# Nanobody mutations against a Fusarium ATP phosphoribosyltransferase

The target is ATP phosphoribosyltransferase from the Fusarium fujikuroi species complex.

Target sequence: MASLRRFSLVFYVPPASASACKTAIFKAGAGRYPGPGGYTECAWQTSGIGQFRPGDAANPAIGKVGELEETPEVRVETLIVGEETVRKAVAALKEAHPYEECPYQVYRVEDF

Starting nanobody, numbered sequentially along the chain: QVQLQESGGGLVQAGGSLRLSCAASGTTKTAYDWGWYRQAPGKEREFVATITFIGKTNYADSVKGRFTISRDNAKNTVYLQMNSLKPEDTAVYYCAVISISFHTGRPSRVYWGQGTQVTVSS

All structures and changes in binding described here are predictions, and none has been measured.

## CDR3 and the target's strands

The first design, Phe102→Tyr + His103→Tyr + Arg109→Tyr in CDR3, is predicted to weaken binding. Tyr102 gives up contact with target Gly50 and Thr71 and takes over the hydrogen bond to target Glu73 from position 103. Tyr109 cannot reproduce the arginine's salt bridge to target Glu100. Any of these could contribute, and the starting sequence remains the current lead.

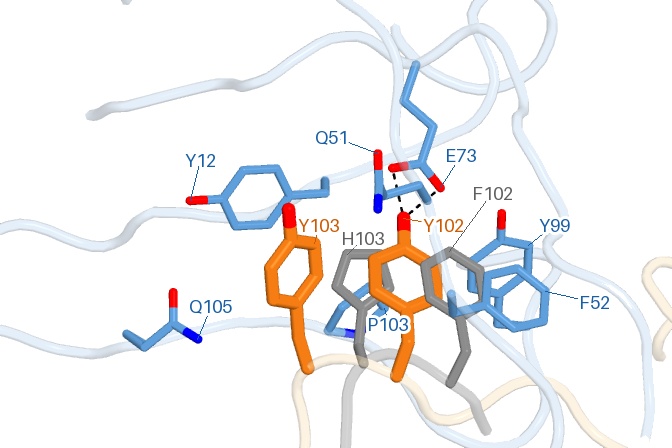
Phe102→Tyr and His103→Tyr near target Tyr12, Phe52, Glu73 and Pro103, with old side chains gray, new ones orange and target residues blue. In every panel, a dashed line is a polar contact in that particular model; only those that persist from model to model count as bonds in the text.

With Ala31→Phe + Ser99→Thr + Phe102→Ile, predicted affinity is essentially unchanged. In CDR1, Phe31 still lies against target Pro98 and Tyr99 but lacks the backbone hydrogen bond to Pro98. Thr99 sits closer against target Glu100, while binder Tyr111 leaves it, and Ile102 touches only target Phe52. Gains and losses may cancel, and the set is not kept.

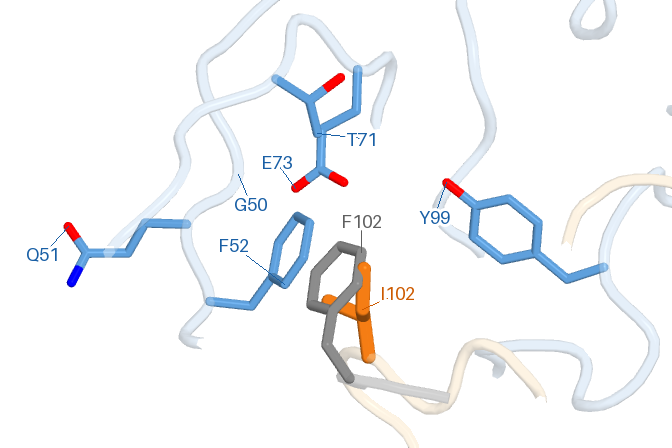
Phe102→Ile beside target Gly50, Phe52 and Thr71.

Thr104→Tyr alone is expected to reduce affinity. The threonine rests on target Glu101, whereas the tyrosine reaches target Tyr12 and Gln105 and hydrogen-bonds to the former. The nanobody shifts, bringing its Asp33 near the like-charged target Glu69. The ring seems too large for the original pose.

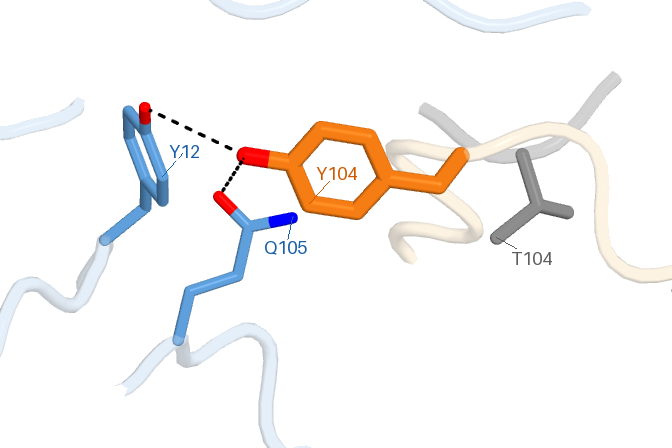
Thr104→Tyr with target Tyr12 and Gln105, the old binder overlaid on the new pose.

## Around the target's glutamates

Tyr111→Lys, at the end of CDR3, is predicted to impair binding. The tyrosine lies against target Glu100 and hydrogen-bonds to it, but the lysine finds no lasting partner. Although its charge is complementary, a flexible chain apparently cannot replace a ring that presents a hydroxyl in a defined place.

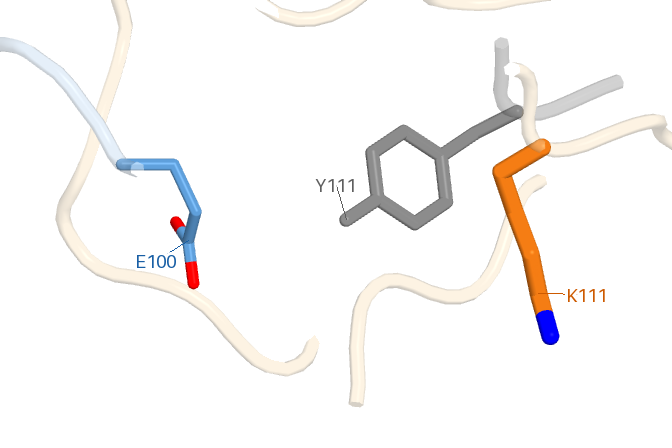
Tyr111→Lys near target Glu100.

Predicted affinity is lower with His103→Asp. The histidine fits among target Tyr12, Glu73 and Pro103 and hydrogen-bonds to Glu73. Aspartate loses these contacts and ends up beside target Glu101 as the pose moves. A carboxylate is probably ill suited to a site flanked by acids.

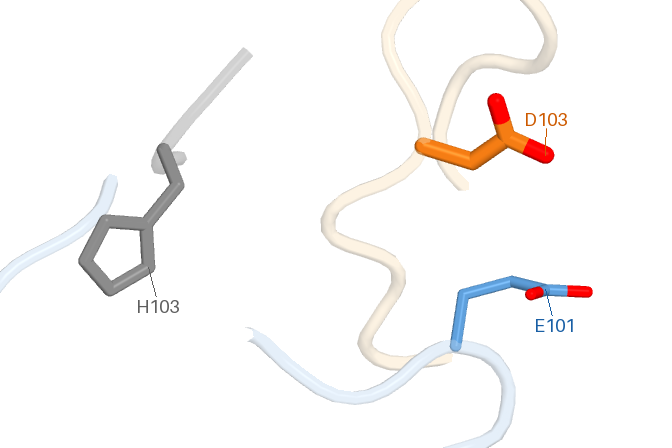
His103→Asp beside target Glu101, the old binder overlaid on the new pose.

Thr52→Lys in CDR2 is predicted to strengthen binding. The threonine has no consistent contact, while the lysine forms a salt bridge with target Glu69, the likely source of the gain. CDR3 also adds contacts with target Gln51, Pro103 and Gln105, though binder Ala31 loses its backbone bond to target Pro98. This design becomes the current lead.

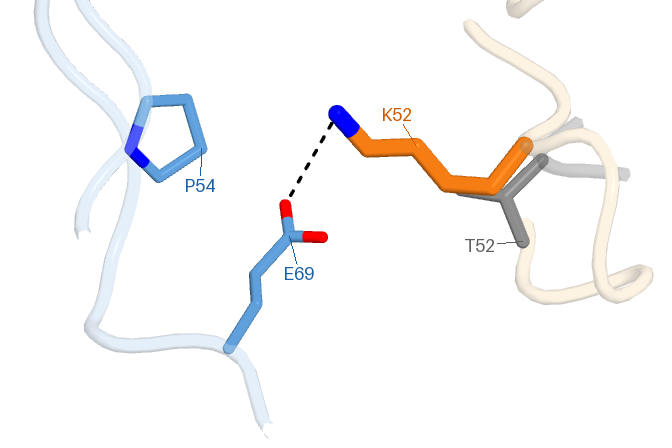
Thr52→Lys with target Pro54 and Glu69.

## The target loop from Pro98 to Glu101

Tyr32→Lys + Thr104→Val is expected to reduce affinity sharply. In the current lead, Tyr32 of CDR1 lies against target Glu100 and hydrogen-bonds to it; lysine only grazes it. Val104 loses the threonine's packing on target Glu101 and Pro103, and binder Arg109 and Tyr111 also let go of Glu100. The cost cannot be divided between the two mutations.

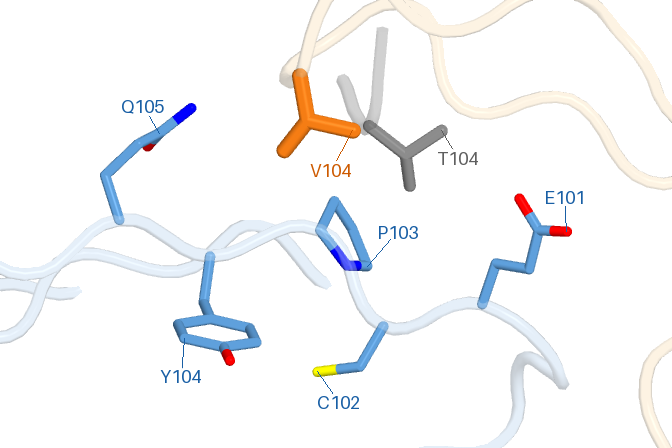
Thr104→Val beside the target stretch from Glu101 to Gln105.

Ala31→Gly + Ser99→Thr + Arg109→Lys is predicted to improve binding. Gly31 gives up side-chain packing but restores the backbone hydrogen bond to target Pro98, perhaps by letting the chains approach more closely. Thr99 meets target Glu100 more fully than serine does, and Lys109 keeps a salt bridge to it while dropping the one to target Glu101. No mutation is isolated, and all three enter the current lead.

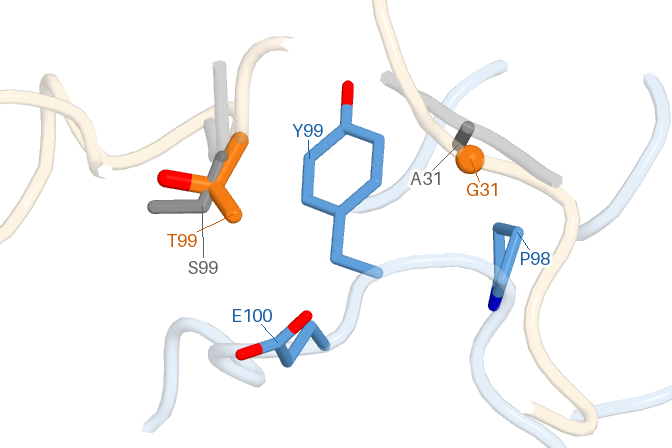
Ala31→Gly and Ser99→Thr against target Pro98, Tyr99 and Glu100.

For Tyr32→Asp, predicted affinity is much lower. Aspartate still touches the target loop and hydrogen-bonds to the backbone of Glu100, but it places a negative charge beside that glutamate. Binder Tyr111 loses its own bond to Glu100, and binder Phe53 leaves target Pro98 and Tyr99. Repulsion plausibly compounds the loss of the ring.

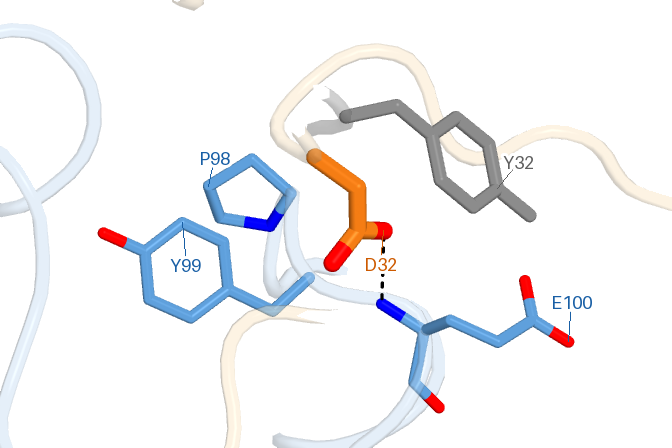
Tyr32→Asp near target Pro98, Tyr99 and Glu100.

## The strands bearing target Phe52 and Glu69

Thr28→Lys + Phe102→Ile is expected to enhance affinity. Neither residue at CDR1 position 28 holds a contact, although added positive charge may suit this acidic target. Ile102 keeps target Gly50 and Phe52 and trades Thr71 for Gln51. Binder His103 gains a backbone bond to target Gln105, and Thr104 regains target Pro103. The smaller side chain may seat CDR3 better, but it also appeared in an earlier neutral design, so the credit stays with the pair. Both join the current lead.

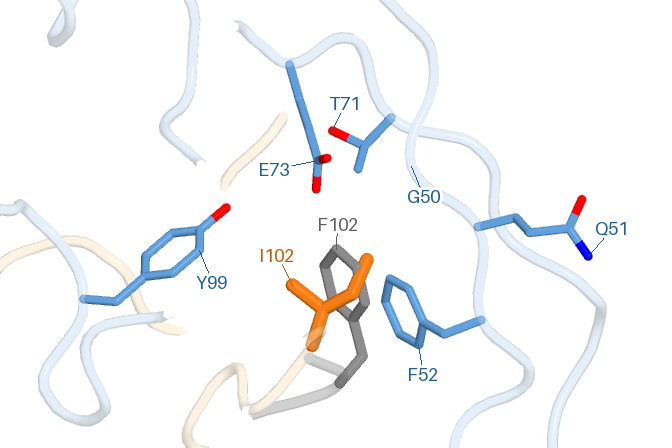
Phe102→Ile with target Gly50, Gln51, Phe52 and Thr71.

Tyr32→Phe + Lys52→Pro is predicted to weaken binding. Without a hydroxyl, Phe32 no longer engages target Glu100, and binder Thr99 and Tyr111 come away from it too. Pro52 forfeits the salt bridge to target Glu69. Each mutation removes a polar interaction, so either could be responsible.

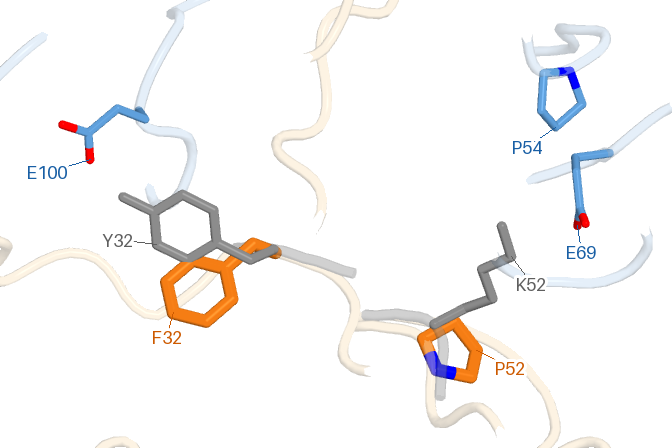
Tyr32→Phe and Lys52→Pro with target Glu69 and Glu100.

## CDR1 at the end of the target helix

Lys29→Thr is predicted to impair binding severely. Lys29 hydrogen-bonds to the backbone of target Lys94, Glu95 and His97, where a helix ends and exposed carbonyls would welcome an ammonium group. Threonine makes no lasting contact. The neighbouring Lys28 takes over those bonds, but binder Gly31, Phe53 and Tyr111 all lose interactions, suggesting that reaching the site from position 28 pulls the loop out of register.

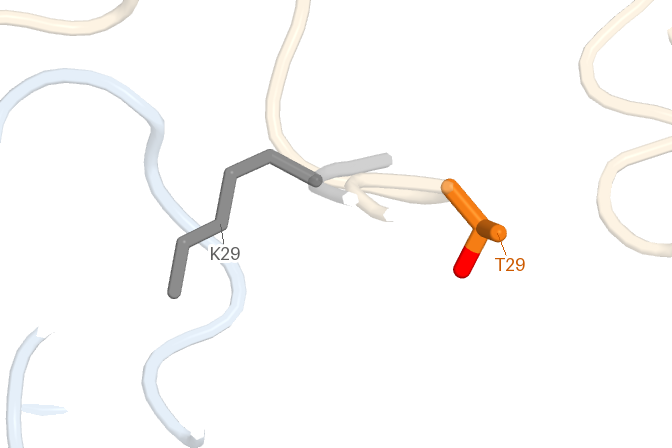
Lys29→Thr, with the old binder overlaid on the new pose and no target residue near enough to be drawn.

Predicted affinity is lower for Lys29→Arg + Thr99→His. Arginine keeps the backbone bonds to target Lys94 and His97, misses Glu95 and adds a salt bridge to Glu100. His99 rests on target Glu100 as threonine does, but binder Tyr32 loses its hold there. The two larger side chains may crowd that glutamate.

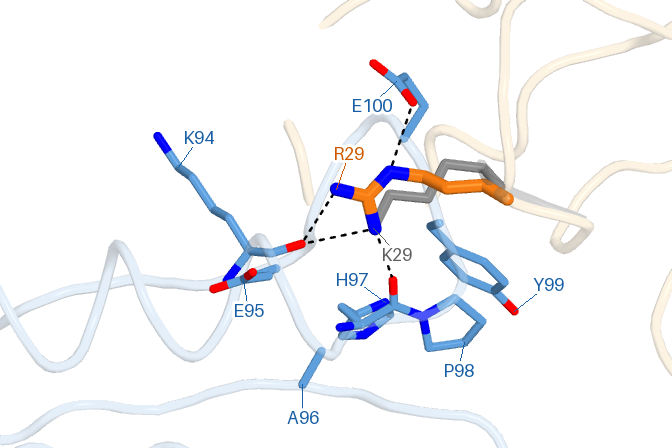
Lys29→Arg along the target stretch from Lys94 to Glu100.

Gly31→Pro is expected to cause a large drop in affinity. Proline packs against target Pro98 and Tyr99 but has no amide hydrogen for the backbone bond to Pro98. Earlier designs lacked that bond without such a penalty, so the rigid ring probably also distorts CDR1. Consistent with this, binder Tyr32 leaves target Glu100.

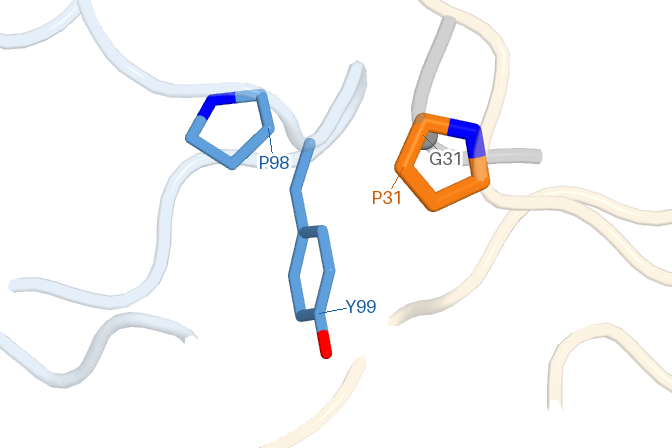
Gly31→Pro against target Pro98 and Tyr99.

Gly31→Asn + Tyr32→Arg + Arg106→Gly is predicted to weaken binding greatly. Asn31 exchanges the backbone bond to target Pro98 for a hydrogen bond to target Tyr99, and Arg32 forms a salt bridge with target Glu100. Gly106 loses CDR3's arginine bridge to target Glu101, while binder Phe53 loses its packing. The new polar contacts apparently fail to cover these losses.

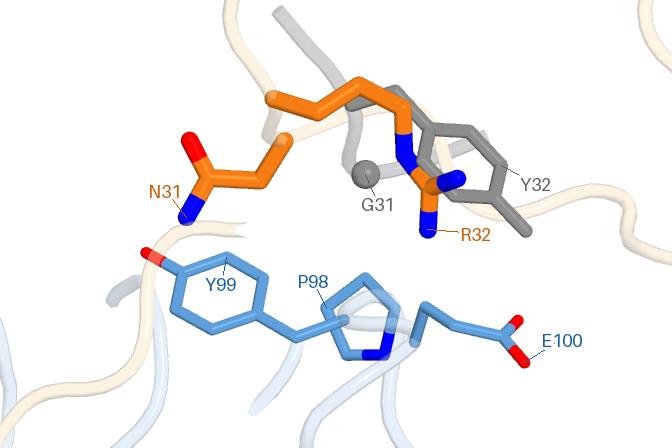
Gly31→Asn and Tyr32→Arg near target Pro98, Tyr99 and Glu100.

## Packing by CDR3 and CDR2

With Ile102→Gly + Thr104→Ile + Tyr111→Pro, predicted affinity is far lower. Gly102 has no side chain to cover target Gly50, Gln51 and Phe52. Ile104 moves from target Glu101 toward Tyr12, and Pro111 abandons target Glu100. The pose shifts and the unchanged binder His103 loses several interactions, which suggests that it relies on its neighbours for placement.

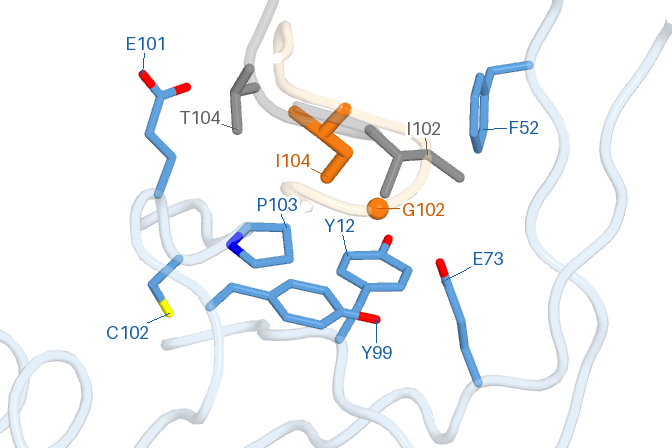
Ile102→Gly and Thr104→Ile near target Tyr12, Phe52, Glu101 and Pro103.

Phe53→Pro + Val110→Ile is predicted to impair binding. Pro53 loses the aromatic ring's packing on target Pro14 and Tyr99. Ile110 leaves target Ala58 and only brushes Asn59 and Ile62. Binder Tyr32 also detaches from target Glu100, an indirect change that the mutated residues' contacts do not explain.

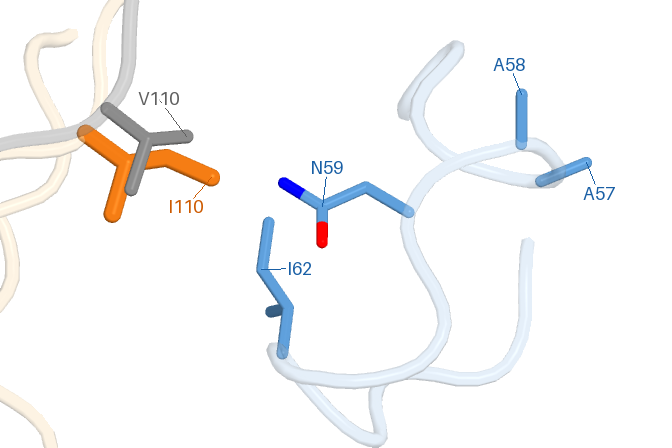
Val110→Ile near target Ala58, Asn59 and Ile62.

## What the target asks of a binder

The best design overall carries Thr28→Lys + Ala31→Gly + Thr52→Lys + Ser99→Thr + Phe102→Ile + Arg109→Lys. Its predicted affinity is much higher than that of the starting nanobody, and its interface is modelled with confidence.

Final sequence: QVQLQESGGGLVQAGGSLRLSCAASGTKKTGYDWGWYRQAPGKEREFVATIKFIGKTNYADSVKGRFTISRDNAKNTVYLQMNSLKPEDTAVYYCAVITISIHTGRPSKVYWGQGTQVTVSS

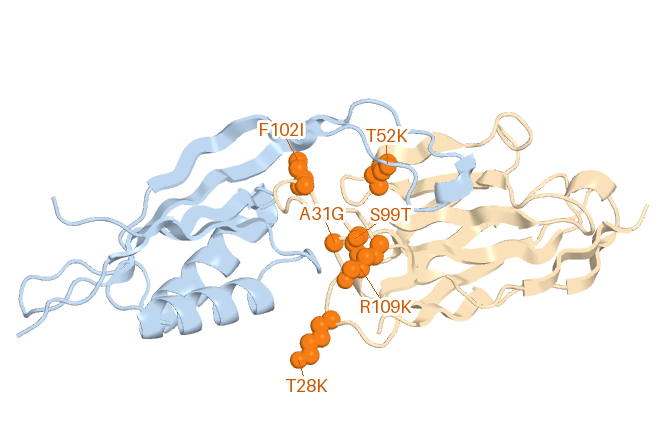
The final complex, with the target pale blue, the binder pale orange and the side chains that differ from the start as orange spheres.

The predictions favor a binder built around the target's helix end and the following loop, from Lys94 to Glu101. They favor lysine at binder position 29 for the backbone there, and glycine at 31 for a close approach to Pro98. Target Glu100 is best met by neutral hydroxyl-bearing residues: Tyr32 and Tyr111 hydrogen-bond to it while Thr99 packs alongside. Positive charge suits binder position 52, opposite target Glu69, and positions 106 and 109, which both pair with target Glu101 in the final model.

For packing, the predictions favor binder Phe53 against target Pro14 and Tyr99, a hydrophobic residue such as Ile102 over target Phe52, His103 among target Tyr12, Glu73 and Pro103, and a compact Thr104. Support for positions 53 and 102 comes only from combined mutations.

They disfavor acids at binder positions 32 and 103, a bulky ring at 104, proline at 31 and a short side chain at 29. They also disfavor exchanging the tyrosines at target Glu100 for basic residues: on this acidic surface, positive charge appears most useful where it adds an interaction without displacing one that already fits.